# Shaping a minibinder for an HNH endonuclease domain protein

The target is an HNH endonuclease domain protein from Limosilactobacillus, possibly one domain of a longer chain.

Target sequence: MAKVHQCGEIRCHRIIPFDQRYCDVHAKLHAHDAYHNVSHKQRLKSYKTYNREHRDQVANSFYHSQEWQRVRTYVVNRDMYASGVSGITLTDHDLIVDHVVPRRLCKDPLDTDNLWCLSRREHLAKTKMEKHIADKPNGDNVLKHLNRQKWAVYIDRQLAREKHRGSR

The starting minibinder, 76 residues long: MDEEFKRLTIEYARAGDNAALMALLTLPDYSFSEEDIEEIAEELEEMGLPGAAELVRRYWKRALSLIAEIYLDEFF

Predicted complex (target, then binder):
């Protein structure tokens, strides 16, 4: 049985087959769209967009879980609110408990040996470098084998670079 | 796993050609997992070449460290 849905154009109420994003009229207005009648706003999921959104939903559910909250509290107290990079005591607003090996790649996302405290700036720096590495050949294998000592060196280097470039 | 990558890794490991092995393991042309490397090492052990198997395991870890440095140097 073929599934149907509404045309993807704003205020259009035509019912069309599910594998089409736009009705015939609005498809002509979007004729350069590559994936059938795919919306320019990406209203229909591509495989890549769908996978990214699914991972975001899983990540949100994980971070609100009771298990995560207990583990987070344990790690913060274990590390005495200190950054694993700088050793400086962090405020509640600035402190992020982060995975050394990214959550999507580690075997146990609650393993406290894979968790440490970072400032928001340190976390952002690590995340940018993670994304850069992940986009390269063998990137995920590299990320699985980077330890906190290596990360601390590169995070320090990035923060020092930001200082030289201005008032960051 | 790419069969040419496997064949060359075994060839270089048997020969003890550390430079060729490192060059191969750092090429962006090949994508491989830890499981692929262990498969190669186990095959070398079955061939009676445990020294070559150890070479593959050690140089793979060394190659990952070098690749990390290369990728992060590009970032900076």
């Amino acid at each position: 049985m073929a599934k149907v849905h509404q045309c993807g154009e704003i205020r259009c109420h035509r019912i069309i087959p599910f594998d089409q994003r736009y009705c015939d009229v609005h498809a002509k207005l979007h004729a350069h769209d590559a994936y059938h009648n795919v919306s320019h706003k990406q209203r229909l999921k591509s495989y890549k967009t769908y996978n990214r959104e699914h991972r975001d939903q899983v990540a949100n559910s994980f971070y609100h879980s009771q298990e995560w909250q207990r583990v987070r509290t344990y790690v913060v107290n274990r590390d005495m609110y200190a950054s694993g990079v700088s050793g400086i005591t962090l405020t509640d607003h600035d402190l992020i408990v982060d995975h050394v090996v990214p959550r999507r790649l580690c075997k146990d996302p609650l393993d406290t040996d894979n968790l440490w405290c970072l400032s928001r700036r340190e976390h952002l720096a690590k995340t940018k470098m993670e994304k850069h590495i992940a986009d390269k050949p063998n990137g995920d294998n590299v990320l699985k084998h980077l330890n906190r000592q290596k990360w601390a060196v590169y995070i320090d280097r990035q923060l020092a670079r930001e200082k030289h470039r201005g008032s960051r | 796993m790419d069969e040419e990558f496997k064949r060359l890794t075994i060839e270089y490991a048997r020969a003890g050609d550390n430079a060729a092995l490192m060059a191969l393991l750092t090429l962006p042309d090949y994508s491989f997992s830890e499981e692929d490397i262990e498969e190669i090492a186990e095959e070398l052990e079955e061939m009676g070449l445990p020294g070559a198997a150890e070479l593959v395991r050690r140089y793979w870890k060394r190659a990952l460290s070098l690749i990390a440095e290369i990728y992060l140097d590009e970032f900076f």

The site is largely helical. The target offers nonpolar side chains at M129, I133, V142 and L146, a loop containing K136, P137 and N138, and positive charges including R157 and R161. The binder meets it with helix 4, its tail and a loop around positions 28 to 32.

All structures and binding outcomes here come from computational prediction, and none is measured. Each mutant is built on and compared with the template, the best binder so far.

## 1. S65M

Binder S65, in helix 4, only grazes target K150. What does a longer, nonpolar methionine do here?

Prediction: Binding is about unchanged, and the template stays. M65 rests against target H145, L146 and K150, the pose shifts, and binder S31 gains a hydrogen bond to target N138. Added contact need not bring an advantage.

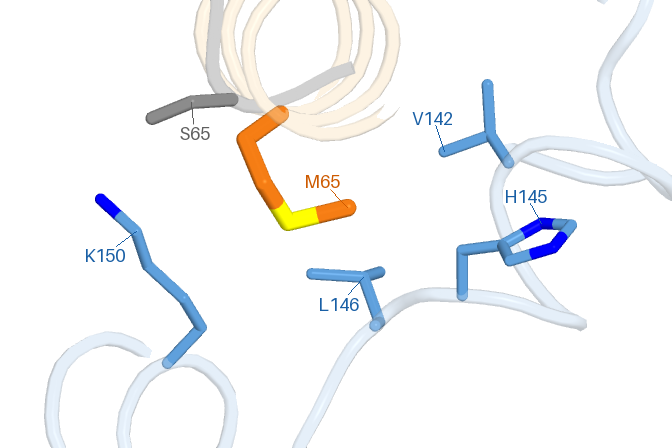
S65M near target V142, H145, L146 and K150, with the old side chain gray, the new one orange and target residues blue. In every panel, a dashed line is a polar contact in that particular model; the text goes by what most predictions agree on, which may be fewer bonds.

## 2. L25F

Binder L25, in helix 2, has no lasting contact with the target. Does phenylalanine make a difference?

Prediction: L25F outperforms the template in silico and replaces it. F25 makes no lasting contact either, so the contacts leave the gain unexplained.

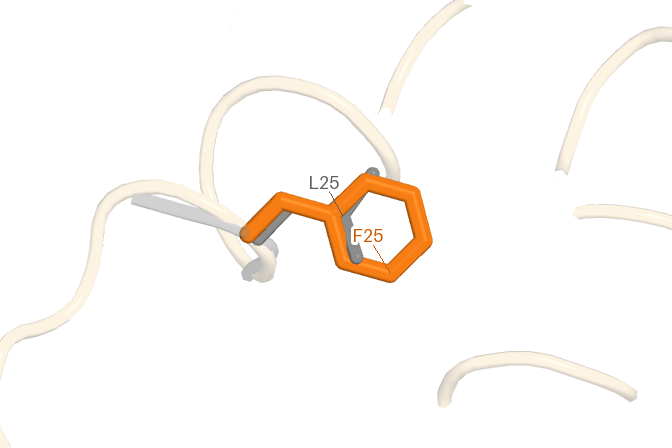
L25F, with no target residue close enough to draw.

## 3. T26Y

Next door, binder T26 also lacks a steady partner on the target. How does tyrosine fare?

Prediction: T26Y scores below the template. The ring brushes target P137 and N138, the pose shifts, and binder Y30 loses its backbone hydrogen bond to N138. The added bulk may unsettle the neighboring binder loop.

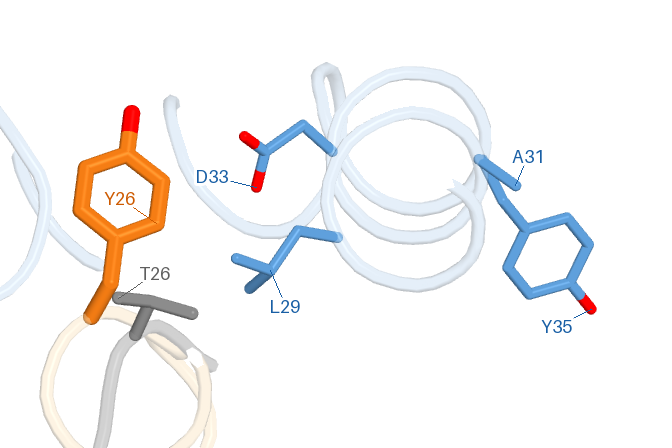
T26Y with target L29, A31, D33 and Y35.

## 4. N18D

What if binder N18, another helix 2 residue without steady target contact, becomes a negatively charged aspartate?

Prediction: The mutant scores about level and is set aside. D18 finds no partner, although binder L27 now meets target V25 and K28, and binder P28 meets target L29.

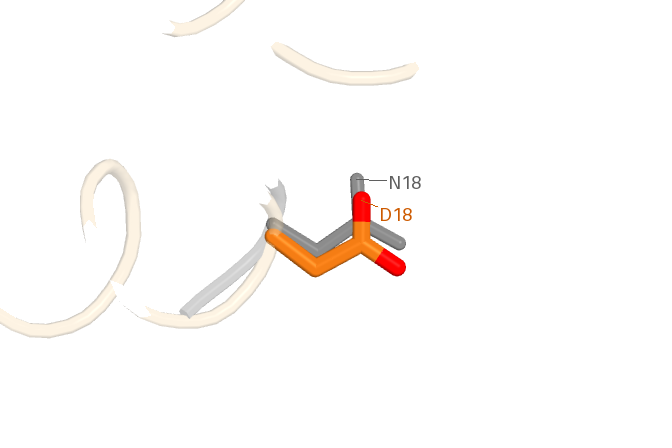
N18D, with no target residue within drawing range.

## 5. I67L

Binder I67, in helix 4, leans on target V142. What happens with its isomer, leucine?

Prediction: I67L is predicted to bind more tightly and joins L25F in the template. L67 keeps the V142 contact, and binder Y71 now reaches that valine too. Moving the side-chain branch outward may let the two fit around it more comfortably, and leucine generally suits a helix better.

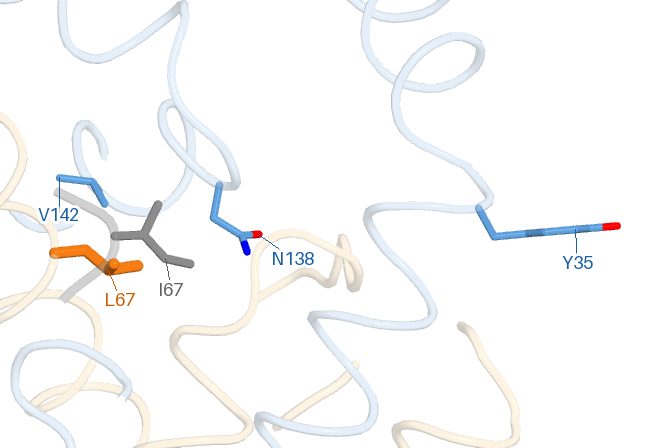
I67L beside target Y35, N138 and V142.

## 6. A23Q/L64H

Binder A23, in helix 2, touches target V25, while binder L64, in helix 4, lies against target N141, V142 and H145. Suppose both become polar: what follows?

Prediction: Modelled binding is far weaker. Q23 lets go of V25 and H64 of H145, though binder K61 picks up H145 and binder S65 hydrogen bonds to target K150. Lost nonpolar packing is a plausible cause, but neither mutation can be singled out.

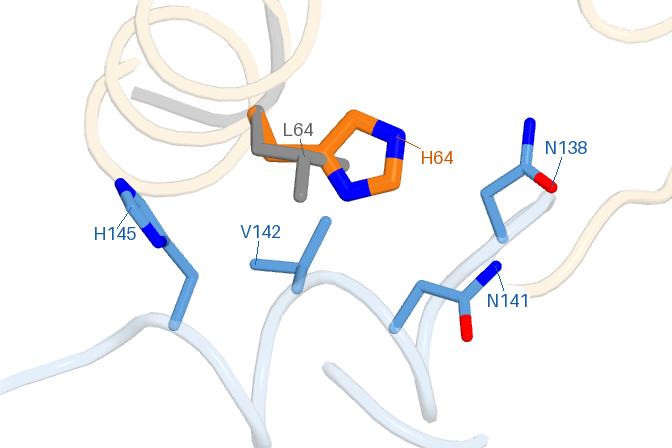
L64H with target N138, N141, V142 and H145.

## 7. L67F

Binder L67 sits against target V142. How does an aromatic ring compare?

Prediction: L67F underperforms in silico by a wide margin. F67 touches target N138 as well as V142, and the pose shifts. The ring is probably too bulky for the space that leucine fills.

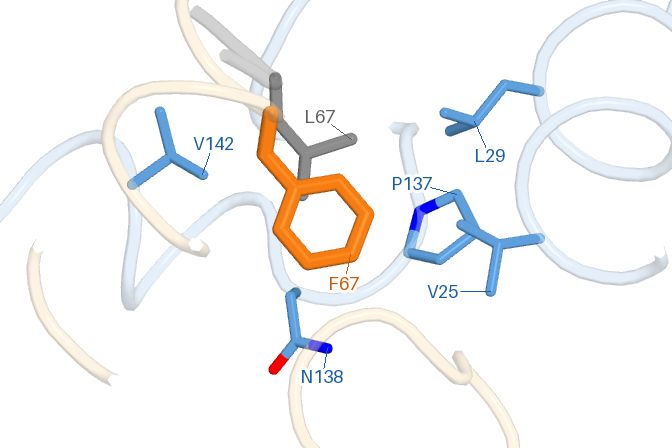
L67F among target V25, L29, P137, N138 and V142.

## 8. L72Y

Farther along helix 4, binder L72 nestles among target M129, I133 and Y154. What does tyrosine do there?

Prediction: The mutant scores far below the template. Y72 trades target I133 for R157, and binder F76 loses target M129 and Y154, although binder E69 gains a hydrogen bond to Y154. A larger, hydroxyl-tipped side chain appears to disrupt this nonpolar cluster.

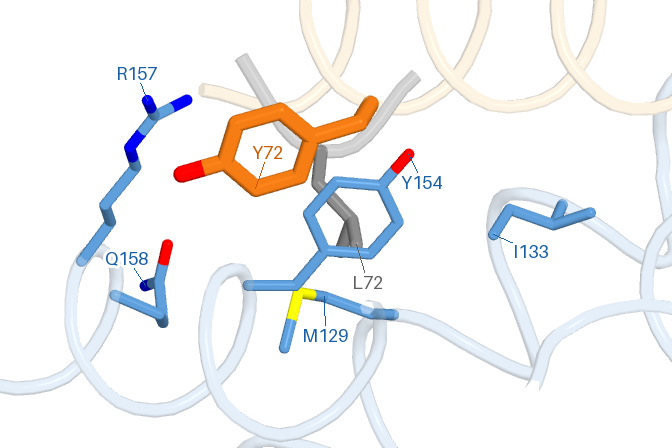
L72Y with target M129, I133, Y154, R157 and Q158.

## 9. F75L

At the end of helix 4, binder F75 contacts target K128, M129, H132 and Q158, and its backbone hydrogen bonds to target R161. What changes with leucine?

Prediction: Binding holds about steady, and the template keeps F75. L75 gives up K128 and Q158, and binder F76 loses M129 and its own backbone bond to R161. New contacts may compensate: binder S65 and E69 reach target K150, and binder L72 reaches target L146.

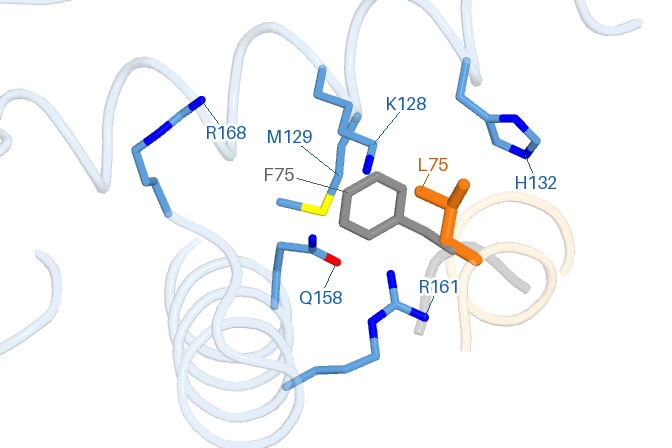
F75L near target K128, M129, H132, Q158 and R161.

## 10. L27S/S31G

In the binder loop, L27 rests on target V25 and L29, and S31 skims target N138. What comes of shrinking both?

Prediction: The pair roughly ties with the template and is not kept. S27 leaves its nonpolar partners and, like G31, only brushes N138. In the shifted pose, binder S65 hydrogen bonds to target H145 and binder L72 meets target L146, perhaps offsetting the loss.

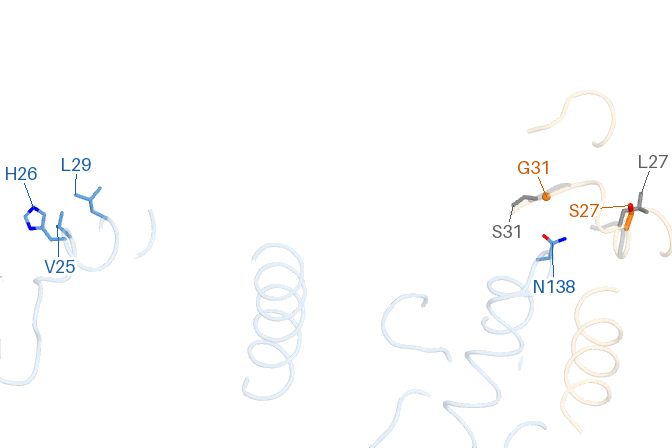
L27S/S31G with target V25, H26, L29 and N138.

## 11. L64Y/Y71F

Binder L64 contacts target N141, V142 and H145. Binder Y71, also in helix 4, lies against target I133, K136 and V142 and hydrogen bonds to the backbone of target P137. What if the first becomes tyrosine while the second sheds its hydroxyl?

Prediction: Together they are expected to diminish binding. Y64 adds a hydrogen bond to N141, while F71 keeps its packing but loses the P137 bond. The pose shifts, pairing binder A19 with target Y22 and H30, and binder R62 with target D24. Binder Y30 and F32 lose backbone bonds to target N138 and N141, and the losses may outweigh the gains.

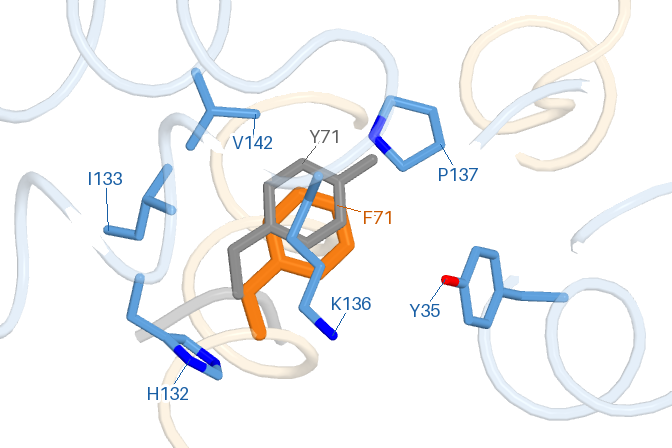
Y71F amid target H132, I133, K136, P137 and V142.

## 12. L64Y

And what of L64Y alone, replacing the leucine that faces target N141, V142 and H145?

Prediction: Computed binding is much weaker than the template's. Y64 retains all those partners and hydrogen bonds to N141, so the contacts do not explain the drop. A rigid ring may simply fit poorly here.

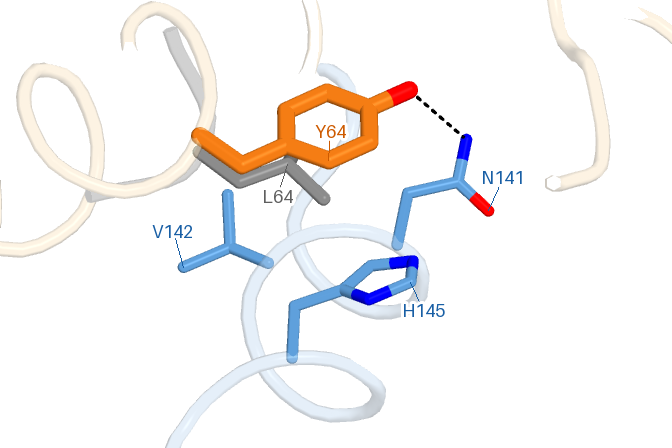
L64Y against target N141, V142 and H145.

## 13. A23T/L67N

Binder A23 and L67 each touch a target valine, V25 and V142 respectively. How do threonine and asparagine serve instead?

Prediction: This mutant heavily underperforms in silico. T23 moves to target H26, N67 scarcely reaches V142, and the backbone bond to target N138 passes from binder Y30 to L27. A polar amide is probably a poor partner for valine, though neither mutation is tested alone.

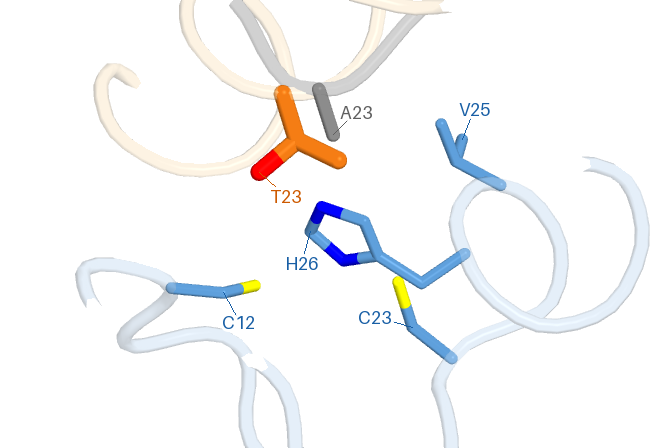
A23T near target C12, C23, V25 and H26.

## 14. A23E

What if only binder A23, the neighbor of target V25, changes, this time to glutamate?

Prediction: There is little difference, and the template stands. The pose shifts and E23 has no steady target contact, suggesting that the touch on V25 is dispensable. That hints, without proof, that binder positions 64 and 67 drive the losses in mutants 6 and 13.

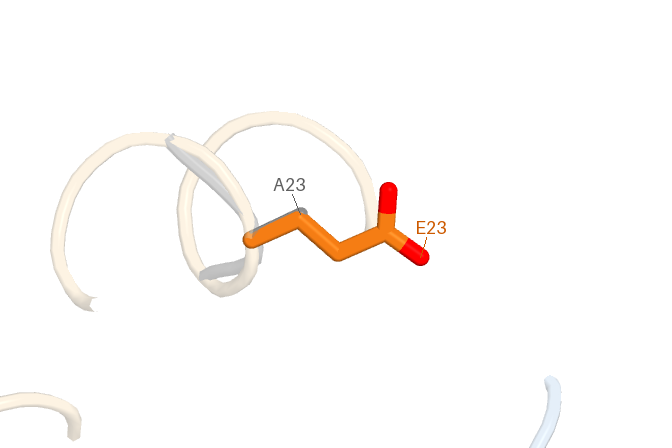
A23E, with no target residue near enough to show.

## 15. I70E

Binder I70 lies in helix 4 without steadily touching the target. Does a glutamate matter here?

Prediction: I70E is predicted to bind more weakly. E70 has no steady partner either, so the contacts offer no explanation. The isoleucine might support the binder's own fold.

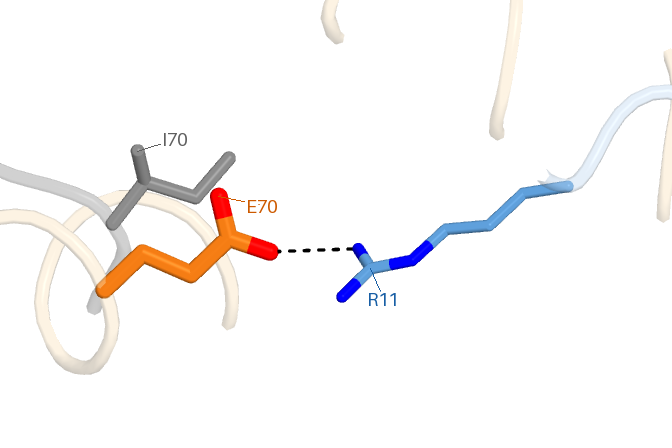
I70E with target R11.

## 16. L27S/F32I

Back in the loop, binder L27 touches target V25 and L29, and the backbone of binder F32 hydrogen bonds to target N141. What do serine and isoleucine do together?

Prediction: The pair scores above the template and is carried forward. S27 only grazes target N138, and I32 keeps the N141 bond. As the pose shifts, binder S65 gains a hydrogen bond to target H145 and binder Y30 loses its bond to N138. Since L27S/S31G is neutral, F32I may contribute, but its effect is not isolated.

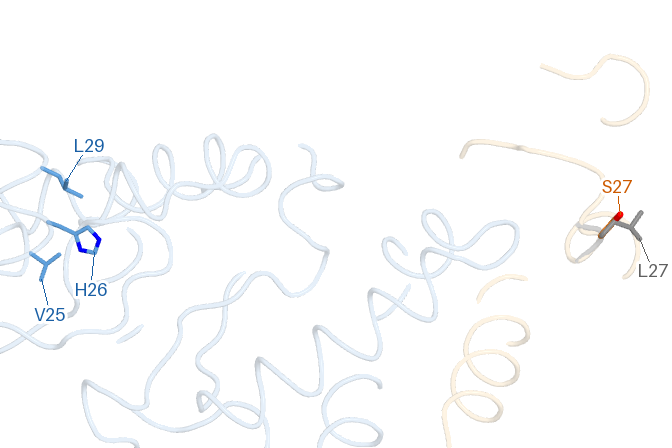
L27S beside target V25, H26 and L29.

## 17. L64T/Y71F

Binder L64 now rests on target N141 and H145, and binder Y71 still hydrogen bonds to the backbone of target P137. What happens when threonine accompanies the removal of that hydroxyl?

Prediction: Modelled binding is comparable, so the template remains. T64 keeps both partners, while F71 loses P137 and gains target Y35. The pose shifts and binder S65 loses its H145 bond, but binder A19 meets target R21 and binder P28 meets target A34 and Y35, which may balance the losses.

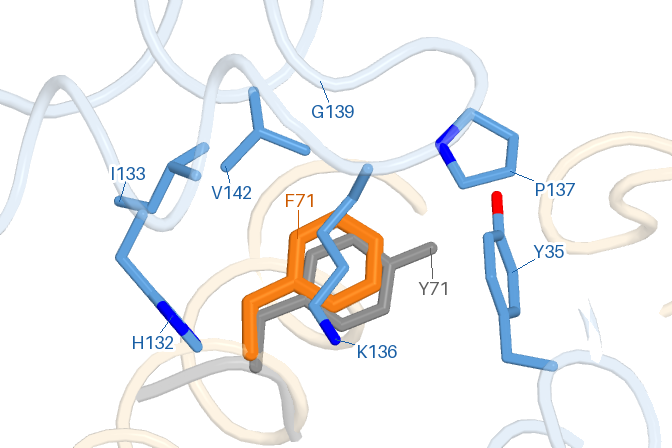
Y71F with target Y35, H132, I133, K136, P137 and V142.

## What this target wants

The best design overall is mutant 16, which carries L25F/L27S/F32I/I67L. It scores far above the start, and its interface is predicted with confidence.

Final sequence: MDEEFKRLTIEYARAGDNAALMALFTSPDYSISEEDIEEIAEELEEMGLPGAAELVRRYWKRALSLLAEIYLDEFF

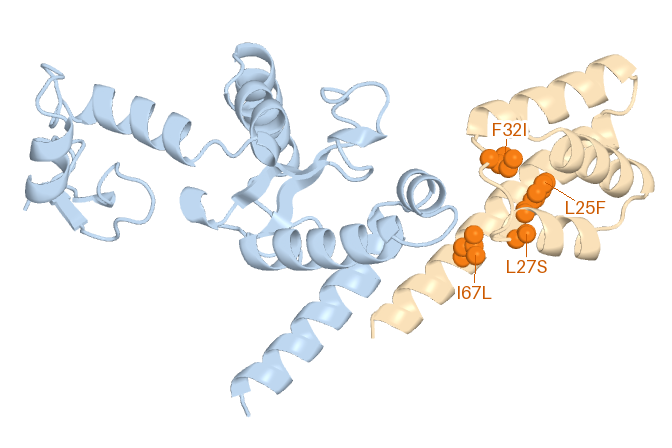
The final complex, with the target pale blue, the binder pale orange and side chains that differ from the start as orange spheres.

The predictions favor an interface carried by binder helix 4, with compact side chains at its center. Leucine is the best residue tried at 67, against target V142, and at 72, among target M129, I133 and Y154. Position 64, beside target N141 and H145, suits leucine and tolerates threonine, at least alongside Y71F.

Around this center, the favored design keeps aromatic Y71 against target I133 and the adjoining loop, and F75 and F76 near target M129 and Q158, though leucine also serves at 75. Acidic binder residues D73 and E74 form salt bridges with target R157 and K136. In the binder loop, position 32 holds target N141 through its backbone, and S27 and I32 are favored as a pair. Binder F25 is favored despite having no steady target contact.

The predictions argue against rings at binder positions 64, 67 and 72, glutamate at 70, and probably a polar side chain at 67. On this surface, fit appears to count for more than an extra contact or hydrogen bond.